Interviewer: The site features an arginine projecting from a helix, one turn from a phenylalanine. It belongs to a MarR family transcriptional regulator from Rubrobacter xylanophilus, and the binder is a 74-residue minibinder.

Target: MSDRDERRDELLAELDRRAREFNAQAVMFSQAVAGRLGINATDLQCVNILSQMGPMTVGRLAEVTGLTAGAITGVVDRLESAGYARRERDPEDRRRVIVSLTLGDGGRGISPMFDAIRRASAELYSGYTDEELALILDFFAKAVPVLREQTVRLREGTPGGADPSPQP

Starting binder: MELDFADFREFWEAFREGRPDARERAREILRAQGLDDEEIARVEAEVRRPPSLFGYGPLEVYAYANELLRERRR

Structure prediction before any mutation:
Amino acid sequence: MSDRDERRDELLAELDRRAREFNAQAVMFSQAVAGRLGINATDLQCVNILSQMGPMTVGRLAEVTGLTAGAITGVVDRLESAGYARRERDPEDRRRVIVSLTLGDGGRGISPMFDAIRRASAELYSGYTDEELALILDFFAKAVPVLREQTVRLREGTPGGADPSPQP
Amino acid sequence: MELDFADFREFWEAFREGRPDARERAREILRAQGLDDEEIARVEAEVRRPPSLFGYGPLEVYAYANELLRERRR
């Protein structure tokens, strides 16, 4: 094995360790945000998806999240109760329900809550060249679809063999 | 009163996703909802800032834009 191969193995091992740390910390941060908003982590996941993709049907939200229809109904009920979402009839098909983000008076203070992490992130990014940022972007752009495909595979597990455990 | 989220998403896409031909139309959409030109420029600046690494980009800026709108109301 060449010295280059050993160096590459070491880099991949360290990358793997740091990626696991990043994942754990991202989950903890999301839980802290959800706590500040008075919703649970699953609810916040749905808020984030609605913010990224815009209004959508309940059925589409279930597809994107991988949650059951019953779970999505519960999420939307809680979000409406907390003031972060609104159900509307689809103007093109009145039998369809569209879920949209709203903030109302309940959204007061959300912008300042994120000011510190935006500044810390800007400082972090400032330590990289454009080429380095482009490489980091390329990694995430490729990694997200890989993870999404593997998530789908786990949820489609075969009967009697690799059935995914239901969430409590 | 708050901004329509679908209209805000259109503004976000025009400035974040590299749609320069849609930018003036997106400004007009926010102007029609009650933001003035100075406030729209501040929202543009927020959309163009590097996102927080763990943040909720469109949600963060949507909240900011609604706070600007509320600050001008009684």
């Amino acid at each position: 094995m060449s010295d280059r191969d050993e160096r590459r193995d070491e880099l991949l091992a360290e990358l793997d360790r740091r990626a696991r740390e990043f994942n754990a910390q991202a989950v903890m941060f999301s839980q802290a945000v959800a706590g500040r908003l008075g919703i649970n982590a699953t609810d916040l996941q749905c808020v984030n998806i609605l913010s990224q993709m815009g209004p959508m049907t309940v059925g589409r939200l279930a597809e994107v999240t991988g949650l059951t229809a019953g779970a999505i109904t519960g999420v939307v009920d809680r979000l409406e109760s907390a003031g972060y979402a609104r159900r509307e009839r689809d103007p093109e098909d009145r039998r369809r329900v569209i879920v949209s983000l709203t903030l109302g008076d309940g959204g007061r203070g959300i912008s300042p809550m994120f000011d510190a992490i935006r500044r810390a992130s800007a400082e972090l990014y400032s330590g990289y060249t454009d080429e380095e940022l482009a490489l980091i972007l390329d990694f995430f752009a490729k990694a997200v679809p890989v993870l999404r495909e593997q998530t789908v595979r786990l949820r489609e597990g075969t009967p009697g063999g690799a059935d995914p455990s239901p969430q409590p | 009163m708050e901004l329509d989220f679908a209209d805000f998403r259109e503004f976000w896409e025009a400035f974040r996703e590299g749609r320069p031909d849609a930018r003036e139309r997106a400004r007009e959409i926010l102007r029609a909802q009650g933001l003035d030109d100075e406030e729209i420029a501040r929202v543009e600046a927020e959309v163009r800032r590097p996102p927080s690494l763990f943040g909720y980009g469109p949600l963060e800026v949507y909240a900011y834009a609604n706070e600007l709108l509320r600050e001008r109301r009684r």

How do they meet?

Designer: Every structure and outcome here is a computed prediction, with no assay behind it. The binder's first helix lies by target Pro55 and Leu101. Its fourth helix runs past target Val47 and Phe114, and the preceding loop reaches Phe29 and that arginine, Arg118. Each trial is compared with the parent sequence, the best design so far.

Interviewer: Does p.Phe54Ser with p.Tyr56Leu favour or disfavour binding?

Designer: Neither, by prediction, so the parent sequence stays. In the loop, Ser54 keeps target Phe29 but loses Phe22, Ala26 and Ile117. On the fourth helix, Leu56 keeps target Asn48 and Phe114 but loses Leu44. New contacts, including a salt bridge from binder Arg49 to target Asp115, may offset the reduced packing.

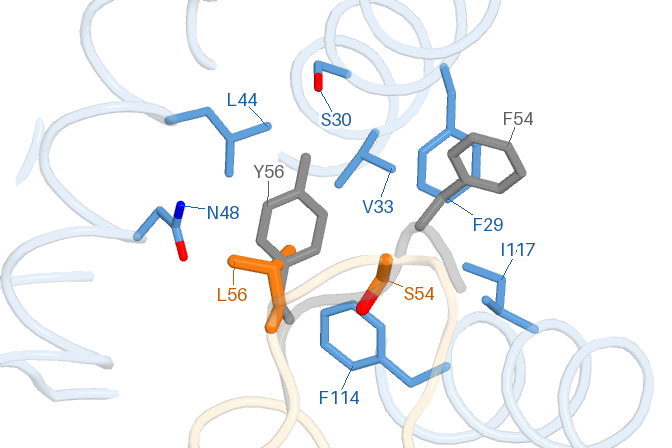
Replacements p.Phe54Ser and p.Tyr56Leu near target Phe29, Asn48 and Phe114, with old side chains gray, new ones orange and target residues blue. These views use one predicted model apiece and draw its polar contacts as dashes; some don't hold up in repeat predictions, and the text doesn't count them.

Interviewer: Is p.Tyr62Leu with p.Tyr64Phe a gain-of-affinity change?

Designer: No, predicted affinity falls. Both sit on the fourth helix, where position 62 still meets target Leu103 and position 64 still grazes Ser111. Binder Arg9 trades a backbone hydrogen bond with target Ser51 for one with Met53, but the contacts don't clearly explain the decline.

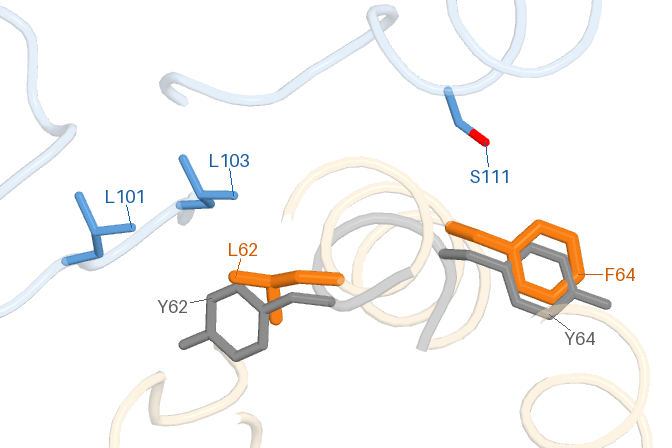
Replacements p.Tyr62Leu and p.Tyr64Phe near target Leu101, Leu103 and Ser111.

Interviewer: Does p.Phe54Met with p.Glu67Leu represent an improvement?

Designer: Yes, a predicted improvement, and both carry forward. Met54 keeps target Ala26 and Phe29, giving up Phe22 and Ile117. On the fourth helix, Leu67 loses glutamate's hydrogen bond to the target's Gly109 backbone and only brushes Arg108 and Ser111. Binder Arg49 gains bonds to target Asp115 and Arg118, so the loop may settle better around flexible methionine, though neither replacement is isolated.

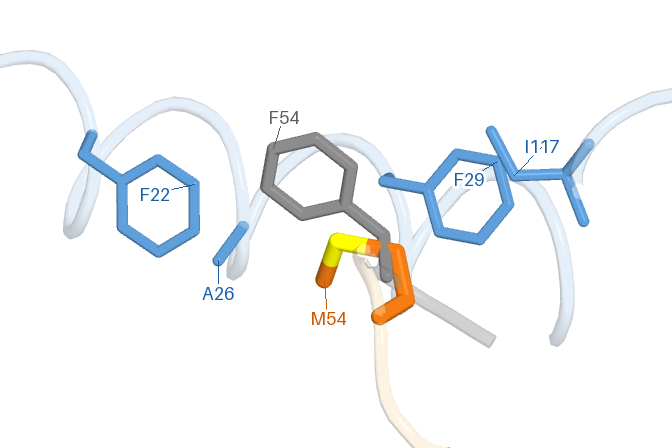
Replacement p.Phe54Met near target Phe22, Ala26, Phe29 and Ile117.

Interviewer: What does p.Glu2Thr with p.Pro50Arg do for binding?

Designer: The pair is predicted to disfavour it. Near the binder's N-terminus, Glu2 hydrogen-bonds to the backbone of target Leu103 and Gly104, while the shorter threonine merely rests against Leu103. In the loop, Pro50 lies on target Ala122 and Tyr125, whereas arginine hardly reaches Arg118. Nearby backbone hydrogen bonds vanish too, perhaps because proline's rigidity shapes the loop.

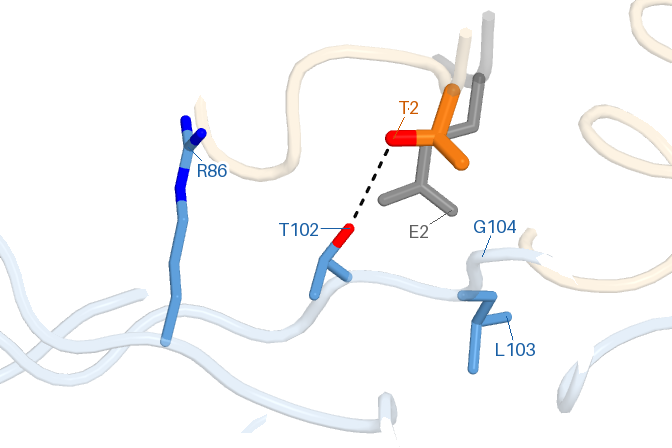
Replacement p.Glu2Thr near target Thr102, Leu103 and Gly104.

Interviewer: Does affinity rise with p.Phe5Leu and p.Glu60Tyr?

Designer: Yes, modelled affinity improves, making this the parent sequence. On the first helix, Leu5 loses target Ser51 but keeps the largely nonpolar patch around Leu50, Pro55 and Leu101. On the fourth, Tyr60 gives up glutamate's salt bridge to target Arg118, but adds packing on Ser111 and a hydrogen bond to Asp115. Either replacement could be responsible.

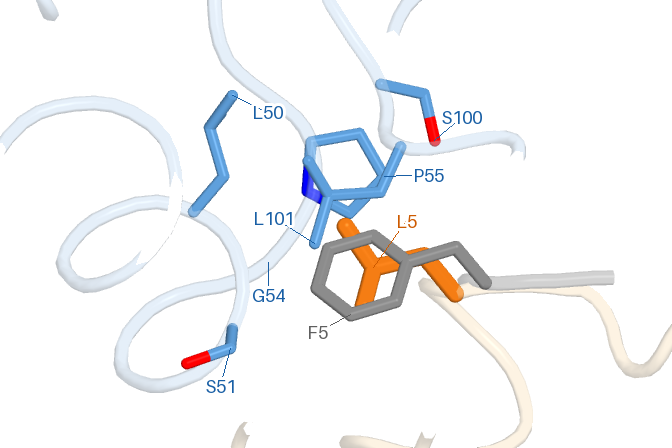
Replacement p.Phe5Leu near target Leu50, Pro55 and Leu101.

Interviewer: Is the p.Arg49Asp and p.Tyr60Lys variant an improvement?

Designer: Yes, the prediction improves, and both join the parent sequence. Arg49 in the loop puts a positive charge beside target Arg118, while aspartate forms a salt bridge with it. Lys60 keeps tyrosine's packing on target Phe114, hydrogen-bonds to Ser111 and forms a salt bridge with Asp115. Better charge matching plausibly explains the gain, even though the lysine also lies near Arg118.

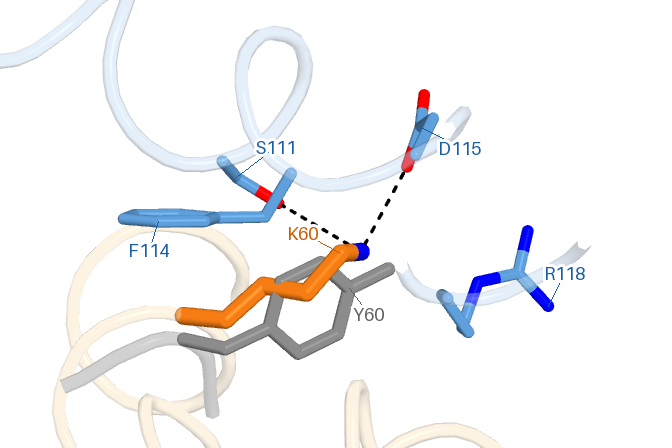
Replacement p.Tyr60Lys near target Ser111, Phe114, Asp115 and Arg118.

Interviewer: Is binding favoured by p.Leu5Met with p.Pro58Gln?

Designer: It is strongly disfavoured in the model, so the parent sequence stands. Met5 keeps target Pro55 and Leu101 and gains Ser51, but leaves Leu50, Gly54 and Ser100. On the fourth helix, Gln58 replaces proline's packing on target Ser51 with a hydrogen bond to its backbone, while binder Arg9 loses its own bond there. The new bond may just displace an old one as packing thins.

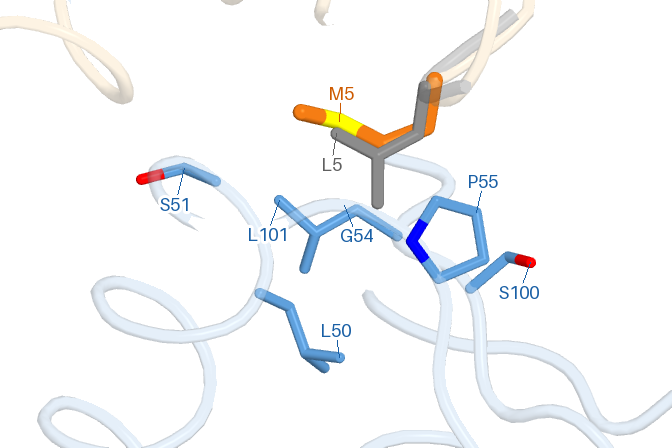
Replacement p.Leu5Met near target Leu50, Ser51, Pro55 and Leu101.

Interviewer: Do p.Ala6Pro and p.Ser52Met bring a gain of affinity?

Designer: No, the prediction is far worse, with no reliable binding arrangement. In the parent sequence, Ala6 touches target Pro55, and Ser52 in the loop touches Tyr125. Proline could disrupt the first helix and methionine could crowd the loop, but both explanations are guesses.

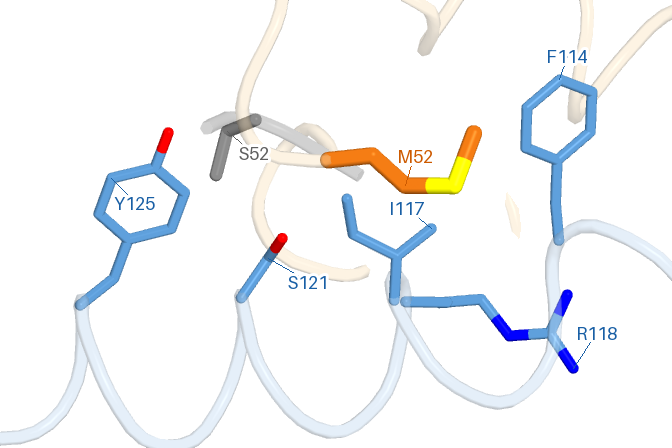
Replacement p.Ser52Met near target Ile117, Ser121 and Tyr125.

Interviewer: Does p.Ala6Leu with p.Phe8Thr improve the design?

Designer: No, it is a large predicted regression, and the binder's placement is uncertain. Leucine may be too bulky where Ala6 meets target Pro55. Binder Phe8 only skims target Ser51, so threonine might instead cost the first helix some internal support.

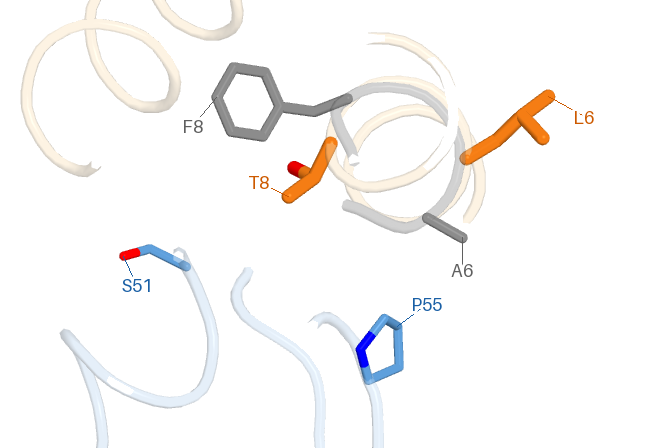
Replacements p.Ala6Leu and p.Phe8Thr laid onto the parent sequence's pose, near target Ser51 and Pro55.

Interviewer: Which way do p.Glu2Arg and p.Leu67Ile move binding?

Designer: They are predicted to disfavour it heavily. Glu2 hydrogen-bonds to target Thr102 and the backbone of Leu103 and Gly104, while Arg2 finds no lasting partner. Ile67 packs against target Leu103 where leucine grazes Arg108, and the binder's loop loses packing. As with threonine, removing a carboxylate that can accept backbone hydrogen bonds is a likely cost.

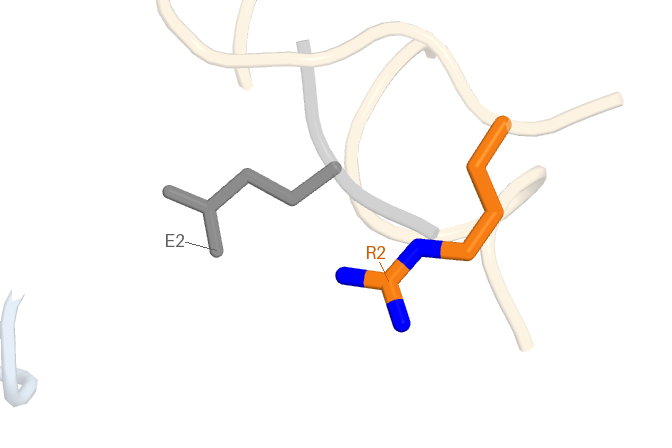
Replacement p.Glu2Arg, with the old binder laid onto the new pose and no target residue close enough to draw.

Interviewer: Is p.Arg9Gln with p.Lys60Phe a gain-of-affinity pair?

Designer: No, computed affinity drops sharply. From the first helix, Arg9 hydrogen-bonds to the backbone of target Ser51 and Gln52, and the shorter glutamine keeps only the Gln52 bond. Phe60 still packs against target Phe114 but cannot bond to Ser111 or Asp115. Both lose polar contacts, so either may contribute.

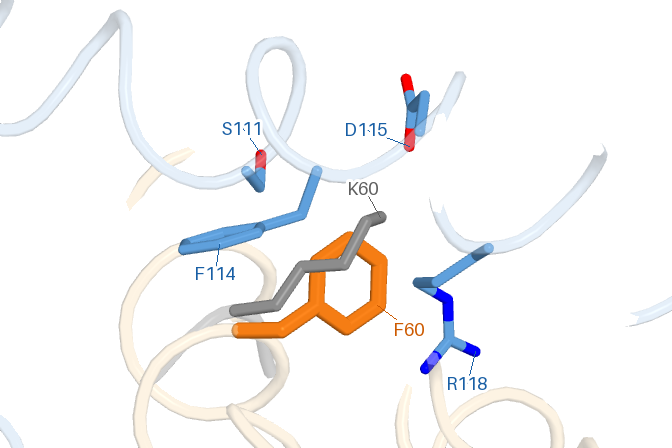
Replacement p.Lys60Phe near target Ser111, Phe114, Asp115 and Arg118.

Interviewer: Would p.Leu5Gln with p.Leu53Glu count as an improvement?

Designer: No, a large computed regression, without a trustworthy pose. In the parent sequence, Leu5 covers target Leu50 and Leu101, while Leu53 in the loop rests on Ser121 and Leu124. Polar side chains probably suit these greasy surfaces poorly.

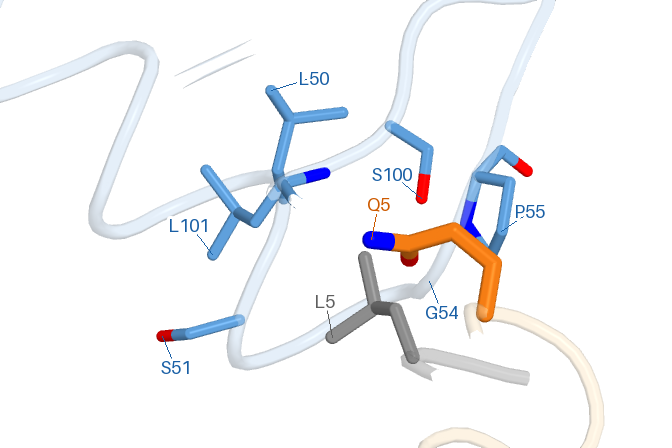
Replacement p.Leu5Gln laid onto the parent sequence's pose, near target Leu50, Pro55 and Leu101.

Interviewer: Does p.Leu5Phe with p.Lys60Phe favour or disfavour binding?

Designer: It strongly disfavours predicted binding. Phe5 keeps leucine's partners and adds target Ser51, while Phe60 again loses the bonds to Ser111 and Asp115. Earlier parent sequences tolerate Phe5, so I suspect position 60, though it isn't isolated. Tyrosine and lysine there can both bond to Asp115, which phenylalanine cannot.

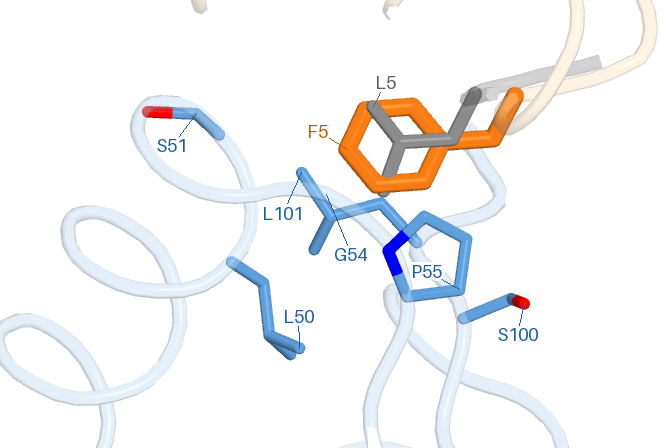
Replacement p.Leu5Phe near target Leu50, Ser51, Pro55 and Leu101.

Interviewer: Is affinity gained with p.Arg9Glu and p.Leu53Phe?

Designer: No, the prediction is much worse and gives no dependable placement. Glutamate cannot donate the hydrogen bonds that Arg9 offers to the target's backbone. Phenylalanine may also be too large for Leu53's place against target Ser121 and Leu124.

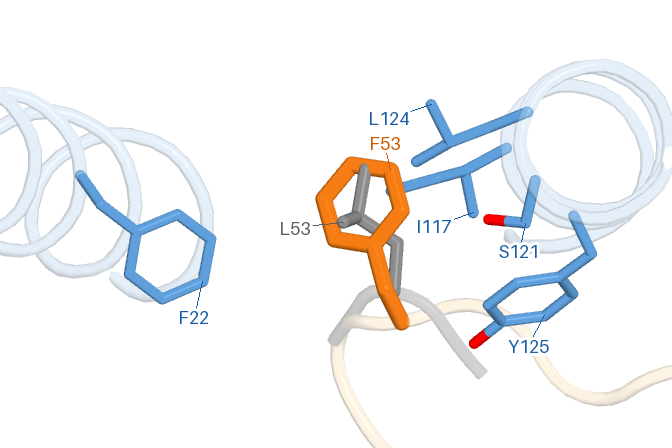
Replacement p.Leu53Phe near target Ile117, Ser121, Leu124 and Tyr125.

Interviewer: Does p.Met54Asp with p.Lys60Tyr represent an improvement?

Designer: No, it is a steep predicted regression, with the binding mode unresolved. Met54 lies against target Ala26, Phe29 and Ile117, a poor home for a charge. Tyrosine forfeits Lys60's salt bridge but appears in an earlier parent sequence, and uncharged serine seems tolerable at 54, so aspartate is the likelier cause.

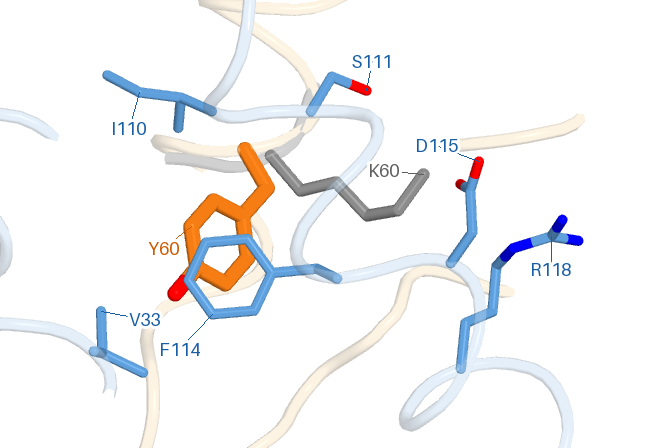
Replacement p.Lys60Tyr laid onto the parent sequence's pose, near target Ser111, Phe114, Asp115 and Arg118.

Interviewer: How do p.Arg9Gln and p.Pro50His affect binding?

Designer: They are predicted to disfavour it severely, and no convincing pose emerges. Glutamine presumably again falls short of Arg9's reach to the target's backbone. Pro50 now only brushes target Arg118, so any harm from histidine may come through the loop's shape.

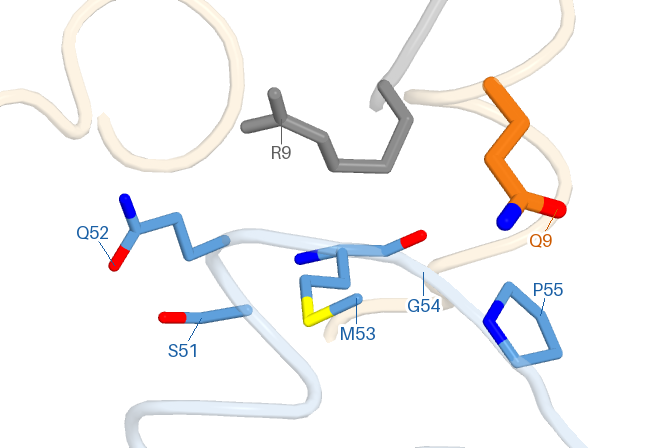
Replacement p.Arg9Gln laid onto the parent sequence's pose, near target Ser51, Gln52 and Met53.

Interviewer: Which design is best overall?

Designer: The one carrying p.Phe5Leu, p.Arg49Asp, p.Phe54Met, p.Glu60Lys and p.Glu67Leu. It is predicted to bind far better than the start, with a confidently modelled interface.

Final binder: MELDLADFREFWEAFREGRPDARERAREILRAQGLDDEEIARVEAEVRDPPSLMGYGPLKVYAYANLLLRERRR

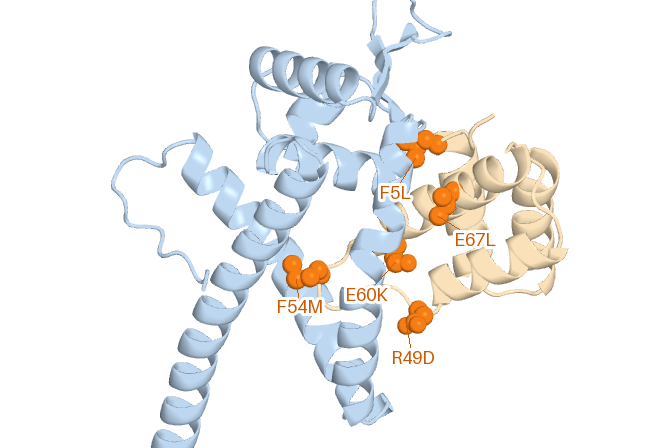
The whole final complex, with the target pale blue, the binder pale orange and side chains that differ from the start as orange spheres.

Interviewer: What does this target want from a binder?

Designer: The replacements come in pairs, so individual preferences are inferences. The predictions favour an acid at binder position 49 facing target Arg118, and lysine at 60 facing Asp115 and Ser111. They favour Glu2 and Arg9 for hydrogen bonds to the target's backbone.

For packing, they favour Leu5 against target Leu50 and Leu101, a small Ala6 against Pro55, Leu53 against Leu124, and Met54 against Phe29. Binder Tyr56, Leu59, Tyr62 and Ala63 extend that surface along the fourth helix. The predictions argue against polar replacements at 5 and 53, an acid at 54, phenylalanine at 60, and losing Glu2, Arg9 or the prolines at 50 and 58.